The target, a putative restriction endonuclease domain-containing protein from Cyanobacteriota: MPGGTATHSAIAINISVFLGFLLRDRDFRLYNSDLRLWIPEYNCGTYTDLMIVNHEPEFNGDRKDEILNPLFIVEVLSPATEADDRGDKFRKYRSLPSFCE

The starting binder, a nanobody numbered sequentially along its chain: QLQLVESGGGLVQAGGSLRLSCTASGRSNVMGWFRQGPGKEREFVALILVIGDGTYYADSVKGRFTISRDNAKNTLYLQMNSLKSEDTAVYYCAAGRIFSLRPEYYSYWGKGTRVTVSS

Predicted complex (target, then binder):
């Protein structure tokens, strides 16, 4: 995602450091906004500020740039004007087995 | 269908302490506190994560407020020390599945408990 504000970028980094340190001795992987989340039920891809995956990512097909299995999602920098409002994105996230279970 | 009920608000003198409670009907990935002061927007105060029991605080309350959870009672606490007049607000318990500092990403809210800090 091009073009966040300096403030939003700094917050994302601070949260990444916080979560990375909090989870450092656990088998979790943390990914920033460069990795796409694929949501099969809605046939769509989306980006989050951060994702946490338990153990290892499950990829969508042969590519290594889309995952299926976030345990935990961070949305700090995603304003409603990004075509995904709070309700629409949240509804899609709840369809993922890893996120709801 | 997560229900949240806050309690513990009241009138307290500056420099004093107060503990808020939020009884929940269940658990959520993220639980926390927001507050809304007179004429202001609802703002983030503190949150606790189900993973790692991690806690995260707004800069304005770090070192003075402590969030904690009693899992046996499904109760979230906010211990507020060294209270200042700017802490006067309605305090809301909130729950969601997404880590966010923005109130828009929280699906469940209590009705709030009022805290007034007098000089």

The site on the target combines a hydrophobic helix face (I15, F18, L22, L23), a strand (L71 to V74), the following loop (E75 to P79) and further helical residues (R86, F90, Y93). The nanobody's F99 forms backbone hydrogen bonds with target I73 and E75. All structures and outcomes here come from computed models, and none is measured.

Each variant is compared with the baseline, the best design so far. Residues belong to the nanobody unless marked as the target's.

## Variant 1: T55P

Q: What does T55P do to the strength of the complex?

A: It is predicted to weaken it greatly. T55 only grazes target F18, yet with proline the nanobody cannot be placed reliably. Proline's rigid backbone may distort the segment holding Y56 against target I15 and F18.

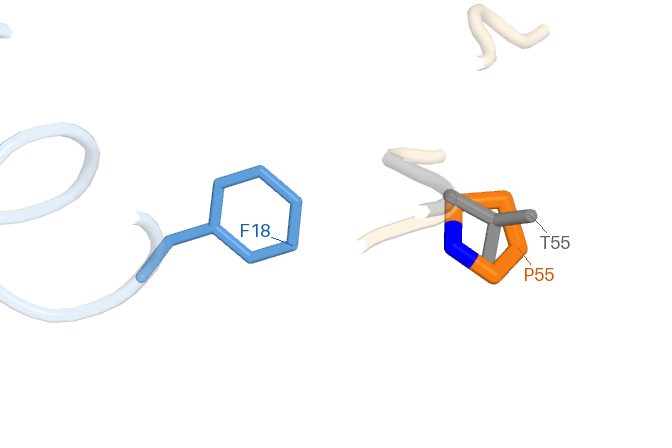
T55P overlaid on the baseline pose near target F18, with the old side chain gray, the new one orange and target residues blue. Each close-up shows one of several predicted models, with close polar atoms joined by dashes; the text counts only contacts that most of the models share.

## Variant 2: N29E+S100Y

Q: Suppose N29E+S100Y were present. Would the nanobody bind more poorly?

A: Yes, far more poorly in the prediction, with no dependable pose. N29 rests on target F72, and S100 hydrogen-bonds to the backbone of target E75. Tyrosine may be too bulky so near that backbone, though the new charge at 29 could also contribute.

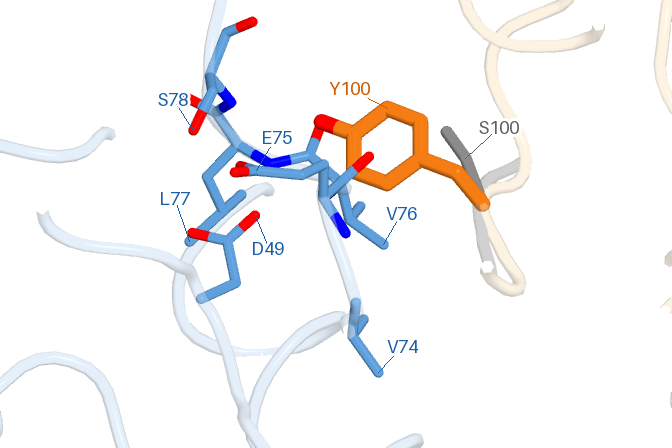
S100Y overlaid on the baseline pose beside target V74 to S78.

## Variant 3: N29S

Q: Does N29S make the association less stable?

A: No, computed stability is about the same. Serine keeps the contact with target F72 and adds hydrogen bonds to the backbone of target C100 and E101. These may merely replace bonds to water. The baseline stands.

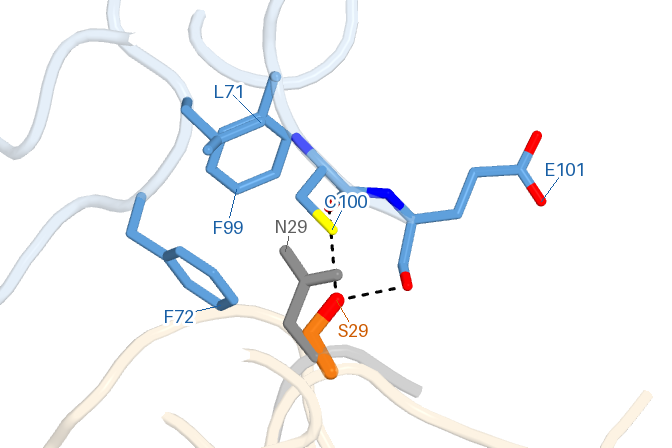
N29S with target F72, C100 and E101.

## Variant 4: T55F+Y106E

Q: How does T55F+Y106E affect the strength of the complex?

A: The modelled complex is much weaker, its arrangement uncertain. T55 and Y106 only brush target F18 and R86 respectively, so direct contacts do not explain the loss.

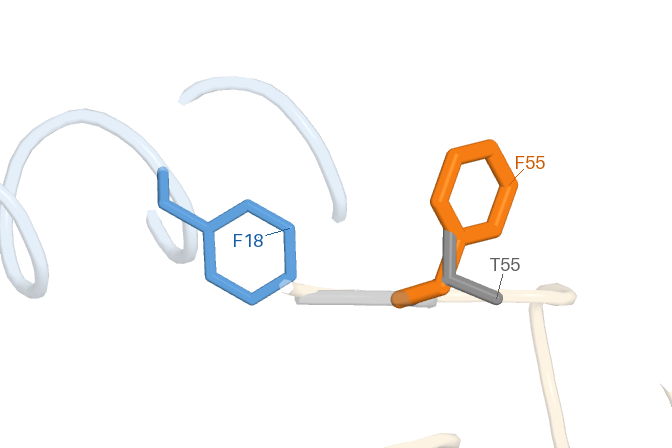
T55F overlaid on the baseline pose near target F18.

## Variant 5: E104D

Q: With E104D, would the nanobody be a poorer binder?

A: No, it is predicted to be a better one. E104 lies against target R86, with a backbone hydrogen bond, whereas aspartate rests on target A80. The charge is unchanged, so the shorter side chain may simply fit better. E104D enters the baseline.

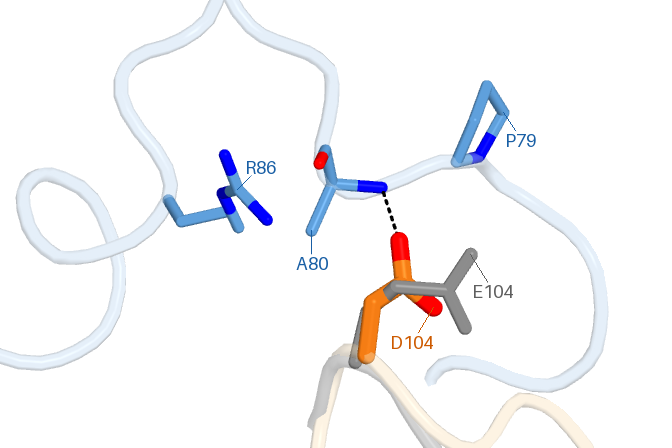
E104D with target P79, A80 and R86.

## Variant 6: G52V+I98L

Q: Does G52V+I98L destabilize the association?

A: Yes, predicted stability falls. Valine reaches target L23, F28 and F72, where glycine offers little, but L49 loses target F18 and I51 loses target L23. Leucine at 98 trades target V74 for target F99. Either replacement could be disturbing a close hydrophobic fit.

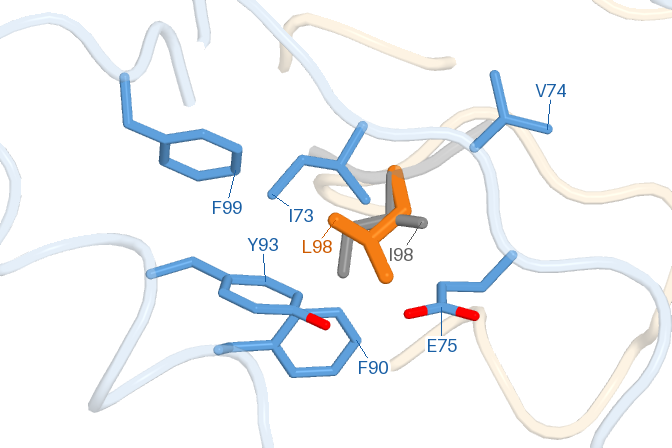
I98L with target I73, V74, Y93 and F99.

## Variant 7: I51L+D104L

Q: What does I51L+D104L do to binding strength?

A: It lowers it in the model. Leucine at 51 keeps target L23 but exchanges target I52 and F72 for target F28. Leucine at 104 meets the charged target D85 and R86. Altered branching at 51 or a nonpolar group in polar surroundings could be responsible.

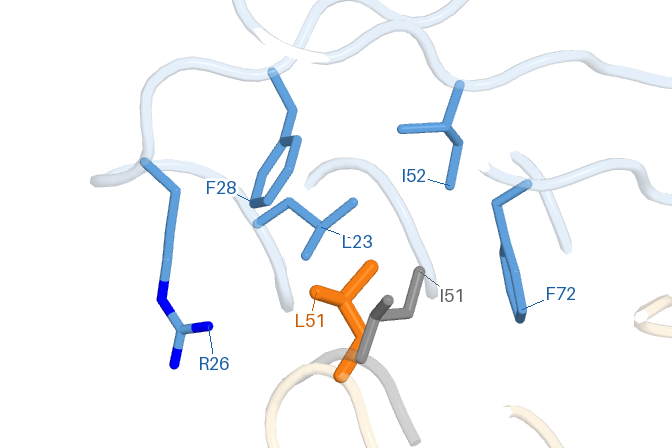
I51L with target L23, F28, I52 and F72.

## Variant 8: R97Y+I98Y

Q: Suppose the nanobody carried R97Y+I98Y. Would it bind less well?

A: Yes, much less well by prediction, and its placement becomes unreliable. R97 lies on target F90 and F99, while I98 fits among target I73, V74, E75 and Y93. A ring may overfill the space at 98, but this pair cannot isolate the cause.

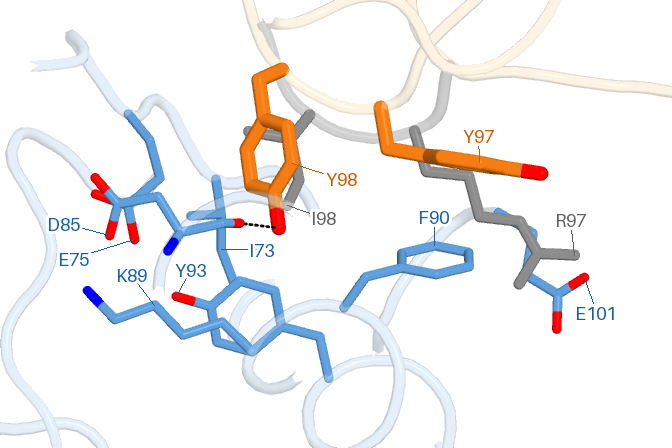
R97Y+I98Y with target I73, E75, F90 and Y93.

## Variant 9: I98F

Q: Does I98F alone make the association less stable?

A: Yes, far less stable in the model, again without a trustworthy pose. A ring at 98 is damaging even without a hydroxyl, which suggests that the space between the target's strand and its Y93 needs a compact side chain.

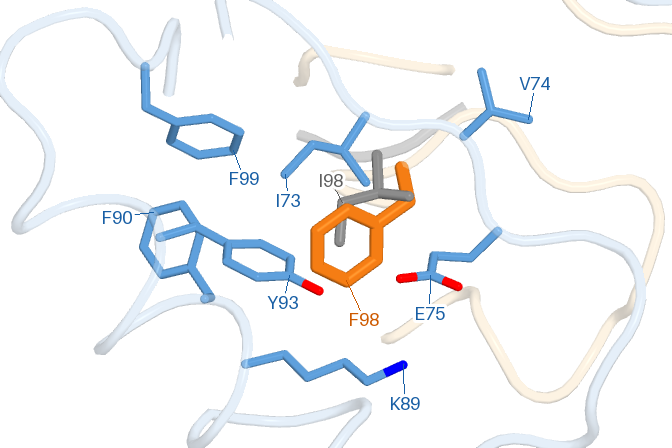
I98F with target I73, V74, F90 and Y93.

## Variant 10: V30I

Q: What happens to the strength of the complex with V30I?

A: It is expected to drop. Both side chains touch target F72, but I98 loses its contact with target V74. The extra carbon may nudge the nanobody out of its close fit along the strand.

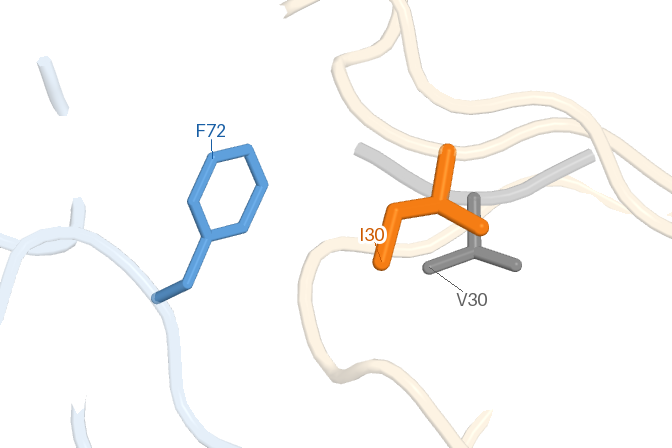
V30I with target F72.

## Variant 11: Y105V

Q: Would Y105V make this a poorer binder?

A: Yes, a far poorer one, as computed. Tyrosine lies across target E75 and S78, while valine touches target F90 instead. Valine probably lacks the reach and polar tip that suit the target's loop.

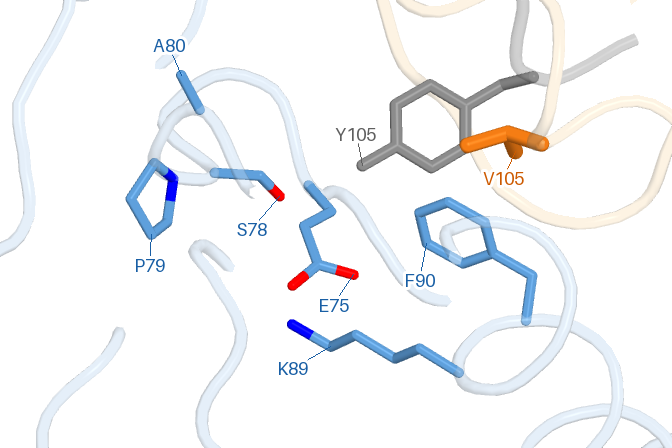
Y105V with target E75, S78 and F90.

## Variant 12: R102S

Q: Is the association less stable with R102S?

A: No, it is predicted to be more stable. Arginine rests on target L77 and P79, whereas serine keeps the former and hydrogen-bonds to target S78. L101 gains contact with target I11 and a backbone hydrogen bond with target V76, and F99 reaches target L19. The small side chain seems to let the backbones pair further. R102S joins the baseline.

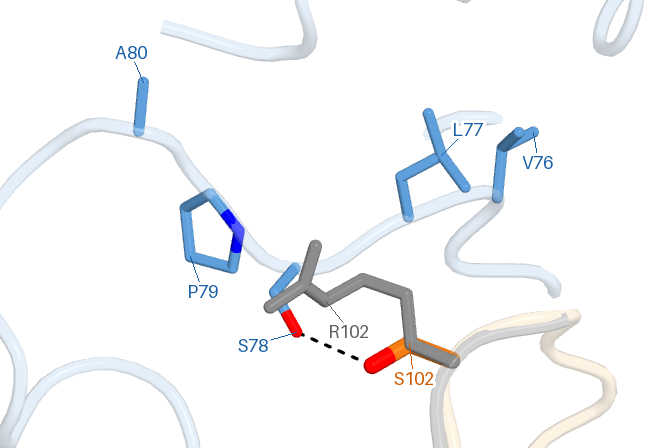
R102S with target V76 to A80.

## Variant 13: G54L+L101Y

Q: What does G54L+L101Y do to the strength of the complex?

A: It sharply weakens the modelled complex, and the pose shifts. Leucine at 54 settles on target F18, which Y56 loses. Tyrosine at 101 keeps target I11 but gives up target I15 and the backbone bond with target V76. L49 and I51 both leave target F72. Added bulk at either position could displace the nanobody.

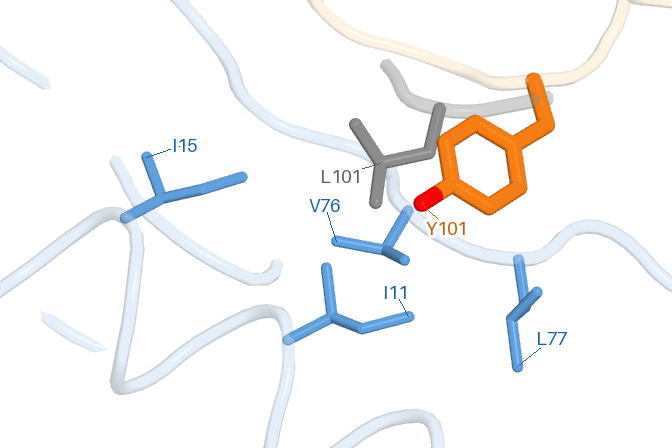
L101Y with target I11, I15 and V76.

## Variant 14: G52A+R97W

Q: Suppose G52A+R97W were present. Would binding suffer?

A: No, predicted binding improves. Alanine rests on target L22, which glycine only skims. Tryptophan keeps target F90 and F99, though it loses target C100, and the nanobody's F99 loses target L19. An aromatic ring plausibly suits those two phenylalanines and removes a positive charge near target R94. Neither replacement can be credited alone, and both enter the baseline.

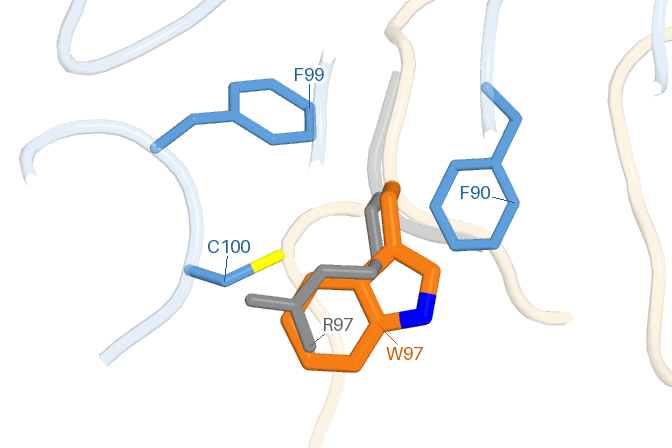
R97W with target F90, F99 and C100.

## Variant 15: R27Y+G54E

Q: Does R27Y+G54E make the association less stable?

A: Yes, computed stability falls steeply, and no convincing pose emerges. R27 has no lasting target contact, and G54 sits at the edge of target F18 and L22. Glutamate may be too large or too charged for that hydrophobic face, though R27Y could share the blame.

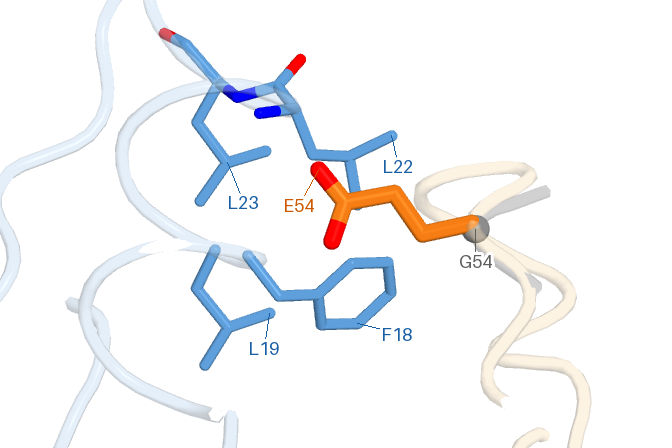
G54E overlaid on the baseline pose near target F18, L19, L22 and L23.

## Variant 16: D104R

Q: What does D104R do to binding strength?

A: Nothing notable is predicted. In this baseline, aspartate touches target S78 and R86 and hydrogen-bonds to the serine. Arginine keeps both contacts without that bond, so negative charge appears unnecessary here. D104 stays.

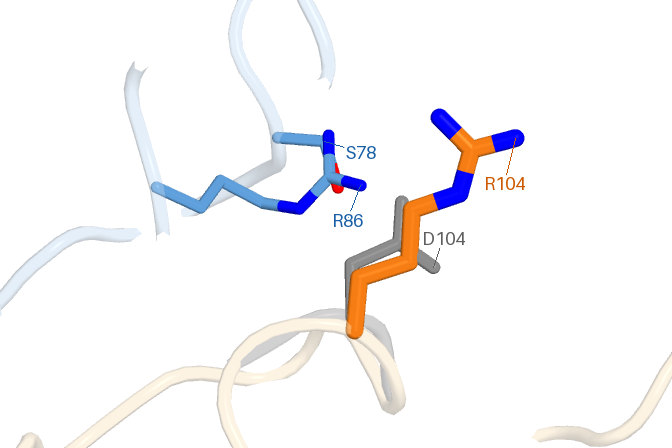
D104R with target S78 and R86.

## What the target wants

The best design carries G52A+R97W+R102S+E104D and is predicted to bind far better than the start, with a confidently modelled interface.

Its sequence: QLQLVESGGGLVQAGGSLRLSCTASGRSNVMGWFRQGPGKEREFVALILVIADGTYYADSVKGRFTISRDNAKNTLYLQMNSLKSEDTAVYYCAAGWIFSLSPDYYSYWGKGTRVTVSS

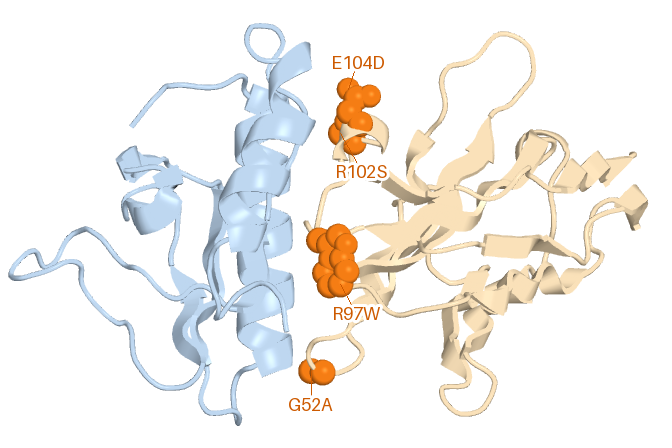
The final complex, with the target pale blue, the nanobody pale orange and the side chains that differ from the start as orange spheres.

The predictions favor a loop that hydrogen-bonds along the target's backbone from I73 to V76, through the nanobody's F99, S100 and L101. Around it they favor isoleucine at 98, a small polar residue at 102 and tyrosine at 105. Tryptophan at 97 and alanine at 52 are supported as a pair. Position 104 accepts aspartate or arginine, and 29 accepts asparagine or serine.

The target's hydrophobic helix face and its F72 are best covered, in these models, by V30, L49, I51 and Y56, together with F99 and L101. The predictions argue against a ring at 98, isoleucine at 30, proline at 55 and valine at 105. On the weaker evidence of paired replacements, they also discourage added bulk at 54, 100 and 101.